Interviewer: The target is a HypC/HybG/HupF family hydrogenase formation chaperone from a Candidatus Bathyarchaeota archaeon.

Target sequence: MCWGVPARVLKLEKFKALVDFGGGIEREVLVAVEDLKVGDYVIVHAGIAISKIDKEEALKVLEAYMDMTIQLAREDGLNEEDVKQYYRELMSEISGGINHE

Starting nanobody, numbered sequentially: QVQLQESGGGLVQPGGSLRLSCAASGRTFSDDAMSWFRQAPGKEREFVAVALSGGIETFYADSVQGRFTVSRDDAKNTVYLQMNSLKPEDTAVYYCAILETENFDIVTEYWGQGTQVTVSS

Designer: All structures and effects on binding here come from computer prediction, not laboratory measurement.

Interviewer: Take L99M+D105N+I106L, all in the nanobody's CDR3 loop. Leu99 touches the target's Leu30 and Ile48, Asp105 its Arg27, and Ile106 its Val29 and Gly47. What happens?

Designer: Predicted binding is about the same, so the starting design stays the parent. Met99 keeps only Leu30. Asn105 and Leu106 hydrogen-bond to the target's Glu28 backbone, and Leu106 now rests on its Lys16. Gains and losses may cancel.

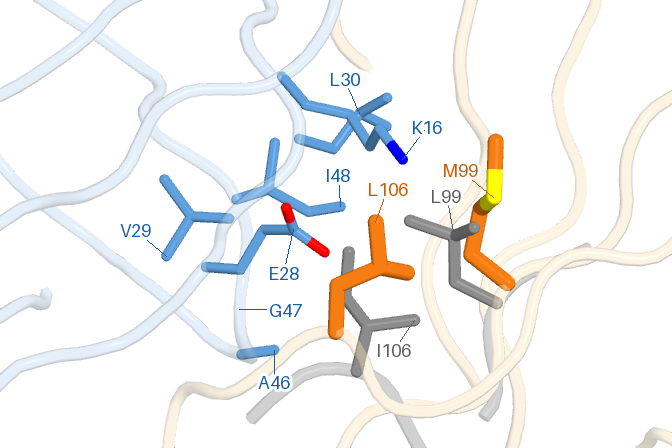
I106L and L99M near target Lys16, Glu28, Leu30 and Ile48, with old side chains gray, new ones orange and target residues blue. Dashes in these pictures mark polar contacts in a single prediction; the text counts only contacts that most of the models share.

Interviewer: What about L99N+F104D? Besides Leu99, it replaces Phe104, which lies against the target's Val5, Phe21 and Val44.

Designer: It ranks level with the parent, which we keep. Asp104 has no lasting contact, while Asn99 hydrogen-bonds to the target's Ala46 backbone. Apparently neither original hydrophobic side chain is indispensable.

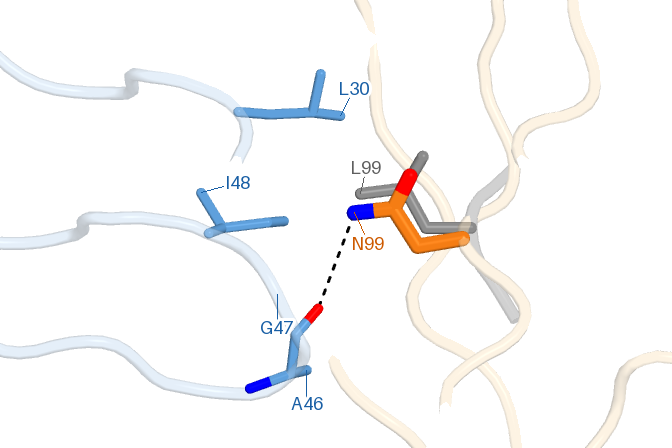
L99N near target Leu30, Ala46, Gly47 and Ile48.

Interviewer: And F59G+L99F+I106E? This changes Leu99 and Ile106 again, along with CDR2's Phe59, which covers the target's Ile50.

Designer: It is predicted to impair binding severely, and no reliable pose emerges. Removing the ring from Ile50 or putting a charge beside the target's Val29 could be costly, but the three mutations cannot be separated.

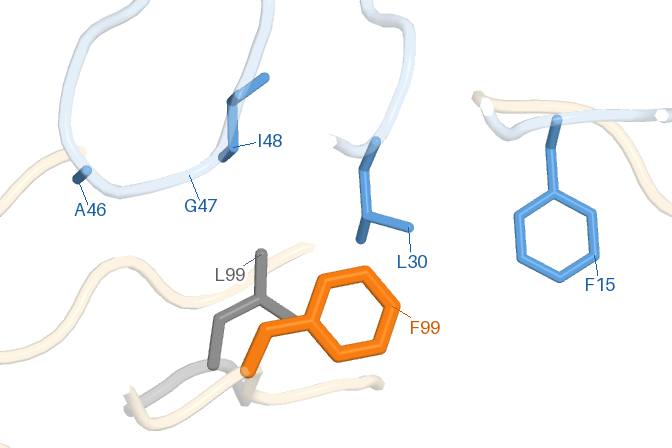
L99F overlaid on the parent's pose, near target Phe15, Leu30 and Ile48.

Interviewer: How does F104Y+E109F fare? Phe104 sits on that hydrophobic patch, and CDR3's Glu109 forms a salt bridge with the target's Lys16, though close to its like-charged Glu28.

Designer: It ranks lower, and its placement is uncertain. Phenylalanine cannot make the salt bridge, which is one plausible cause. The added hydroxyl at 104 may also fit poorly.

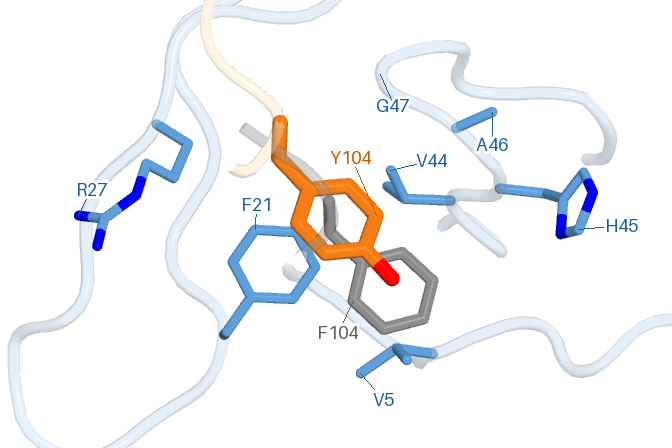
F104Y near target Val5, Phe21 and Val44.

Interviewer: Consider N103D+F104N+D105N. In CDR3, Asn103 has no regular contact, Phe104 is on the same patch, and Asp105 leans on the target's Arg27.

Designer: The modelled interaction gets stronger, and this becomes the parent. Asp103 makes a backbone hydrogen bond with Arg27. Asn104 still touches the target's Phe21 and Val44, and also hydrogen-bonds to its Ala46 and Gly47 backbone. Asn105 and the backbone of Ile106 both bond to the target's Glu28, while CDR2's Glu57 bonds to its His45.

Such bonds need precise geometry, so they probably fix the loop in place better than greasy contact alone. D105N appeared earlier without a net gain, so the credit goes to the set.

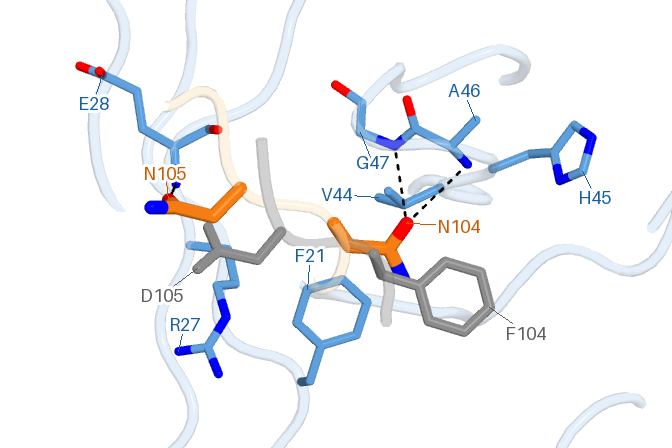
F104N and D105N near target Phe21, Arg27, Glu28, Ala46 and Gly47.

Interviewer: What does V50A+I106T do? CDR2's Val50 touches the target's Ile48. Ile106 now lies along the target's Lys16, Glu28, Val29 and Leu30.

Designer: It is expected to hurt. The pose shifts, Ala50 hardly reaches Ile48, and Thr106 loses steady contact. Asp103's bond to the target's Arg27 goes too. Smaller, more polar threonine may be unable to hold the loop against that strand.

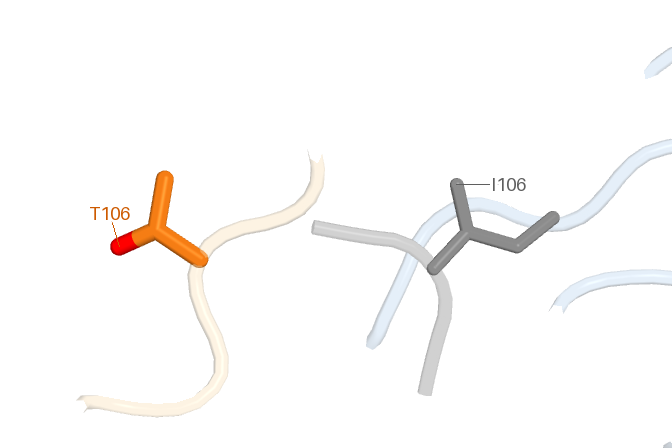
I106T, with the parent overlaid on the variant's pose and no target residues drawn.

Interviewer: And V50S+N105Y? Val50 is on Ile48 as before, while Asn105 touches the target's Arg27 and bonds to its Glu28 backbone.

Designer: The prediction is essentially unchanged, and the parent stays. Ser50 only grazes Ile48. Tyr105 gives up the hydrogen bond but spreads over the target's Phe21, Ile25 and Arg27, which may compensate. Tolerating serine at 50 also suggests that threonine was the larger problem in the previous variant.

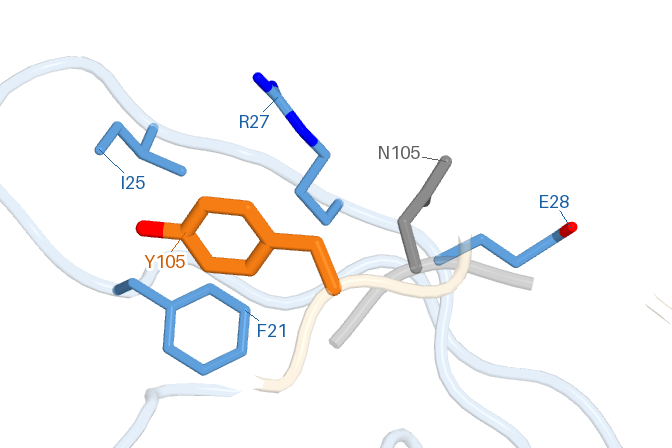
N105Y near target Phe21, Ile25, Arg27 and Glu28.

Interviewer: Take L52I+N104R. CDR2's Leu52 just brushes the target's His45 and Ile48, and Asn104 bonds to its Ala46 and Gly47 backbone.

Designer: This is predicted to weaken binding. Ile52 settles against the target's His45 and Ala46, and Arg104 reaches its Val5 and Phe21. But the hydrogen bonds from 104 disappear, along with those from Asp103 and Asn105. Arginine is probably too long for the spot asparagine occupies, disturbing its neighbours.

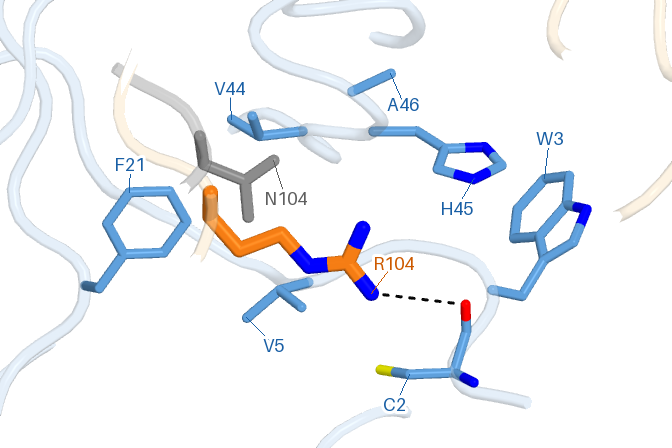
N104R near target Val5, Phe21, Val44 and Ala46.

Interviewer: What about L52Q+D103S+I106T? Leu52 is at the edge of the interface, Asp103 bonds to the target's Arg27, and Ile106 lines its Glu28 strand.

Designer: It ranks far lower, with no trustworthy pose to inspect. Both variants carrying Thr106 have now fallen, which makes it a suspect, although either accompanying mutation could contribute.

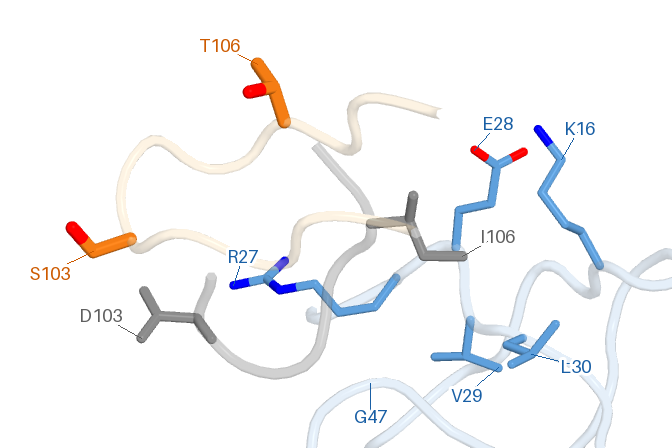
I106T and D103S overlaid on the parent's pose, near target Lys16, Arg27, Glu28 and Val29.

Interviewer: How about L99F+V107E? Leu99 now touches only the target's Leu30, and Val107, also in CDR3, makes no persistent contact.

Designer: It is predicted to improve binding, and both mutations carry forward. Phe99 spans the target's Phe15 and Leu30, while Glu107 stays off the target. A ring covering more hydrophobic surface is the likelier reason, though an indirect effect of Glu107 is possible. The earlier drop with L99F therefore probably came from its companions or the different parent.

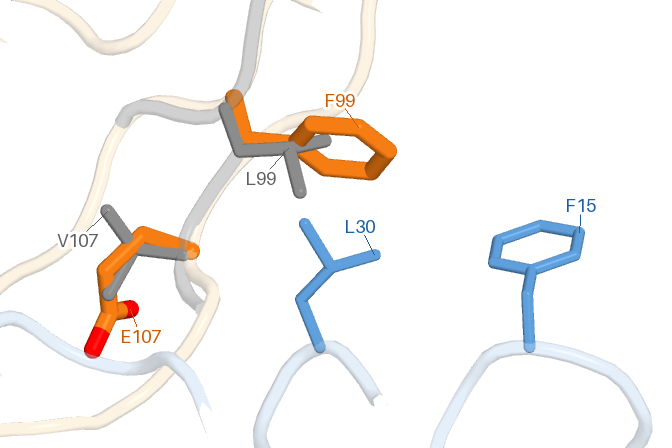
L99F and V107E near target Phe15 and Leu30.

Interviewer: And F59Y+N105T? Phe59 covers the target's Ile50, and Asn105 holds its Arg27 and Glu28.

Designer: The modelled interaction gets weaker. Both new residues keep those contacts, but Asp103 loses its bond to Arg27 and Ile106 no longer packs against Glu28. Threonine branches close to the backbone and may distort the loop, though the hydroxyl on Tyr59 could also matter.

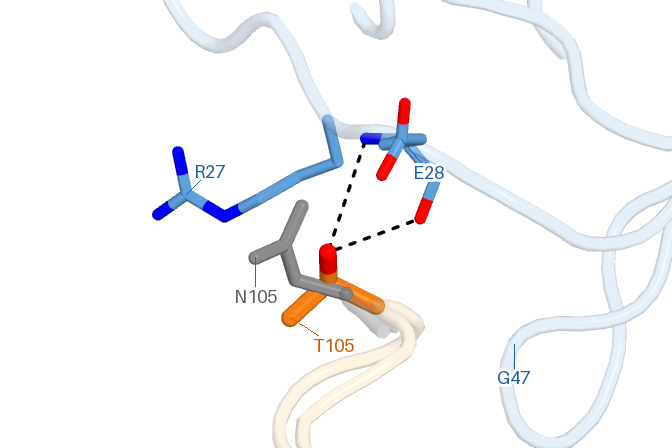
N105T near target Arg27, Glu28 and Gly47.

Interviewer: Consider L52P+I106L+E109P. Leu52 skims the target's His45, Ala46 and Ile48, Ile106 runs along its Glu28 strand, and Glu109 pairs with its Lys16.

Designer: It is expected to hurt badly, and the model cannot place the nanobody with confidence. Leu106 was tolerated before, so I suspect the prolines. They restrict the backbone and lack its amide hydrogen, and Pro109 also removes the salt bridge.

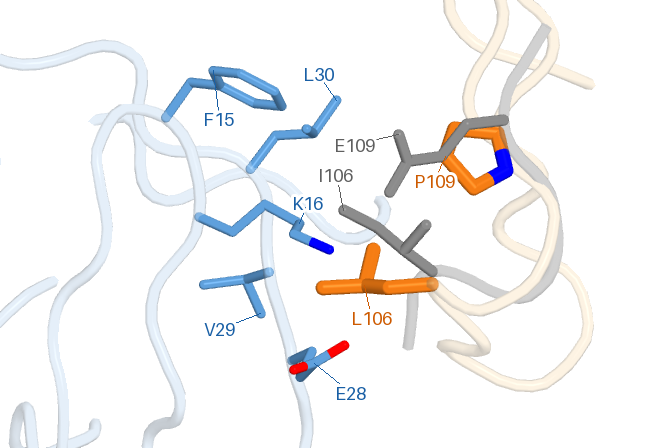
I106L and E109P near target Phe15, Lys16, Glu28 and Leu30.

Interviewer: What happens with L52M+F99Y+N105F? Leu52 makes those light contacts, Phe99 sits on the target's Phe15 and Leu30, and Asn105 bonds to its Glu28.

Designer: Predicted binding weakens sharply, with no dependable pose. Tyr99 might bury a hydroxyl without a partner, and Phe105 cannot make asparagine's hydrogen bond. Yet tyrosine at 105 was tolerated, so the cause remains open.

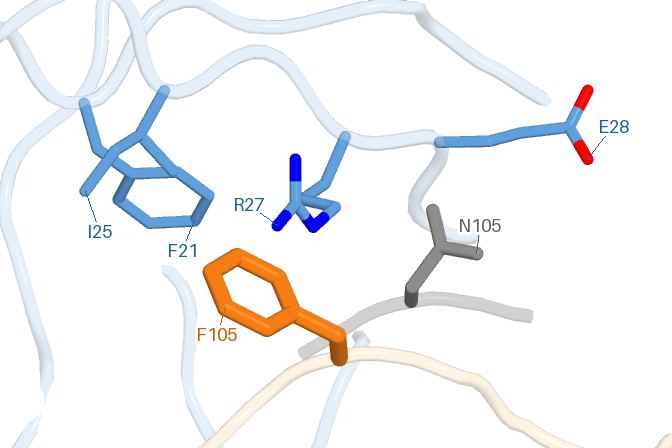
N105F near target Phe21, Ile25, Arg27 and Glu28.

Interviewer: And T28D+T101I? The nanobody's Thr28, in CDR1, has no steady contact, while Thr101 in CDR3 scarcely meets the target's Ala46 and Gly47.

Designer: It ranks higher and becomes the parent. Ile101 rests against Gly47, and the nanobody's Asp28 still makes no lasting contact. Glycine leaves its backbone exposed, so a larger hydrophobic side chain may cover it better. That points to Ile101, but the pair is never split.

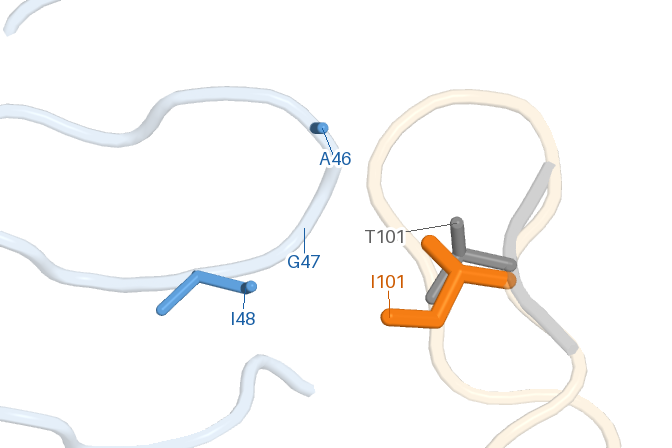
T101I near target Ala46, Gly47 and Ile48.

Interviewer: Take N104D+N105S. Asn104 touches the target's Phe21 and Val44 and bonds to its Ala46 and Gly47, while Asn105 bonds to its Glu28.

Designer: This is predicted to impair binding. The hydrogen bonds survive, but Asp104 loses Val44, and Ile106 loses its packing on Glu28. A charge beside hydrophobic residues may cost more than a neutral amide. Asp104 was tolerated earlier, but there it replaced phenylalanine and stayed off the target. Ser105 may share the blame.

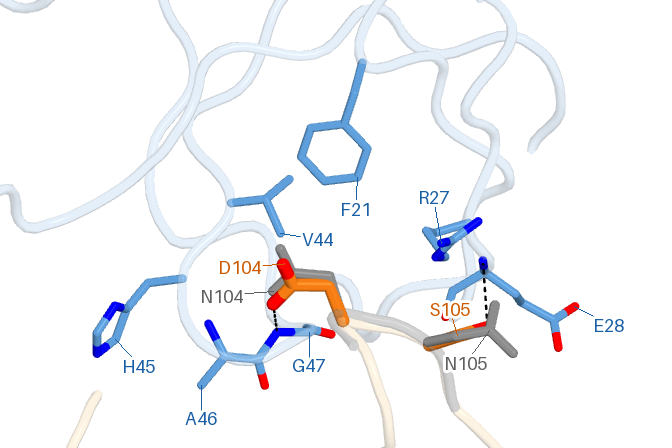
N104D and N105S near target Phe21, Glu28, Val44, Ala46 and Gly47.

Interviewer: What about D103Y+I106Q? Asp103 now has a salt bridge as well as its backbone bond with the target's Arg27, and Ile106 still lies along the strand through the target's Leu30.

Designer: It ranks much lower, and no convincing pose forms. Tyrosine removes the charge pairing and glutamine makes a hydrophobic contact polar. Either could loosen the loop.

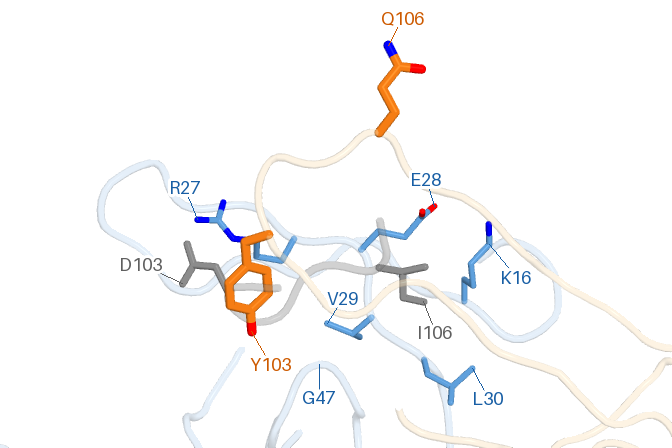
I106Q and D103Y overlaid on the parent's pose, near target Lys16, Arg27, Glu28 and Leu30.

Interviewer: Which design comes out best overall?

Designer: The one carrying T28D+L99F+T101I+N103D+F104N+D105N+V107E. It ranks far above the start, with a moderately confident predicted interface.

Its sequence: QVQLQESGGGLVQPGGSLRLSCAASGRDFSDDAMSWFRQAPGKEREFVAVALSGGIETFYADSVQGRFTVSRDDAKNTVYLQMNSLKPEDTAVYYCAIFEIEDNNIETEYWGQGTQVTVSS

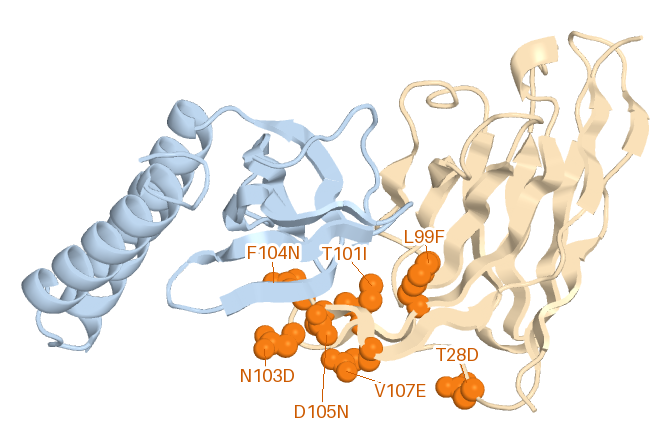
The whole final complex, with the target pale blue, the nanobody pale orange and side chains that differ from the start as orange spheres.

Interviewer: What does this target want from a binder?

Designer: The predictions favor a CDR3 that hydrogen-bonds to the target's backbone, flanked by hydrophobic packing. That means a small neutral amide at 104 for the target's Ala46 and Gly47, asparagine at 105 for its Glu28, and an aliphatic residue, preferably isoleucine, at 106 along that strand. Acidic residues at 103 and 109 pair with the target's Arg27 and Lys16.

Around these, the predictions favor phenylalanine at 99, joining the framework's Phe37 and Trp111 on the target's Phe15, isoleucine at 101 over its Gly47, and phenylalanine at 59 on its Ile50. Position 50 seems more forgiving.

They disfavor polar residues at 106, arginine or aspartate in place of Asn104, threonine or serine at 105, and loss of either acid. Every variant replacing Leu52 also ranks lower, despite its light contacts. Since mutations always come in groups, these preferences for individual positions remain inferences.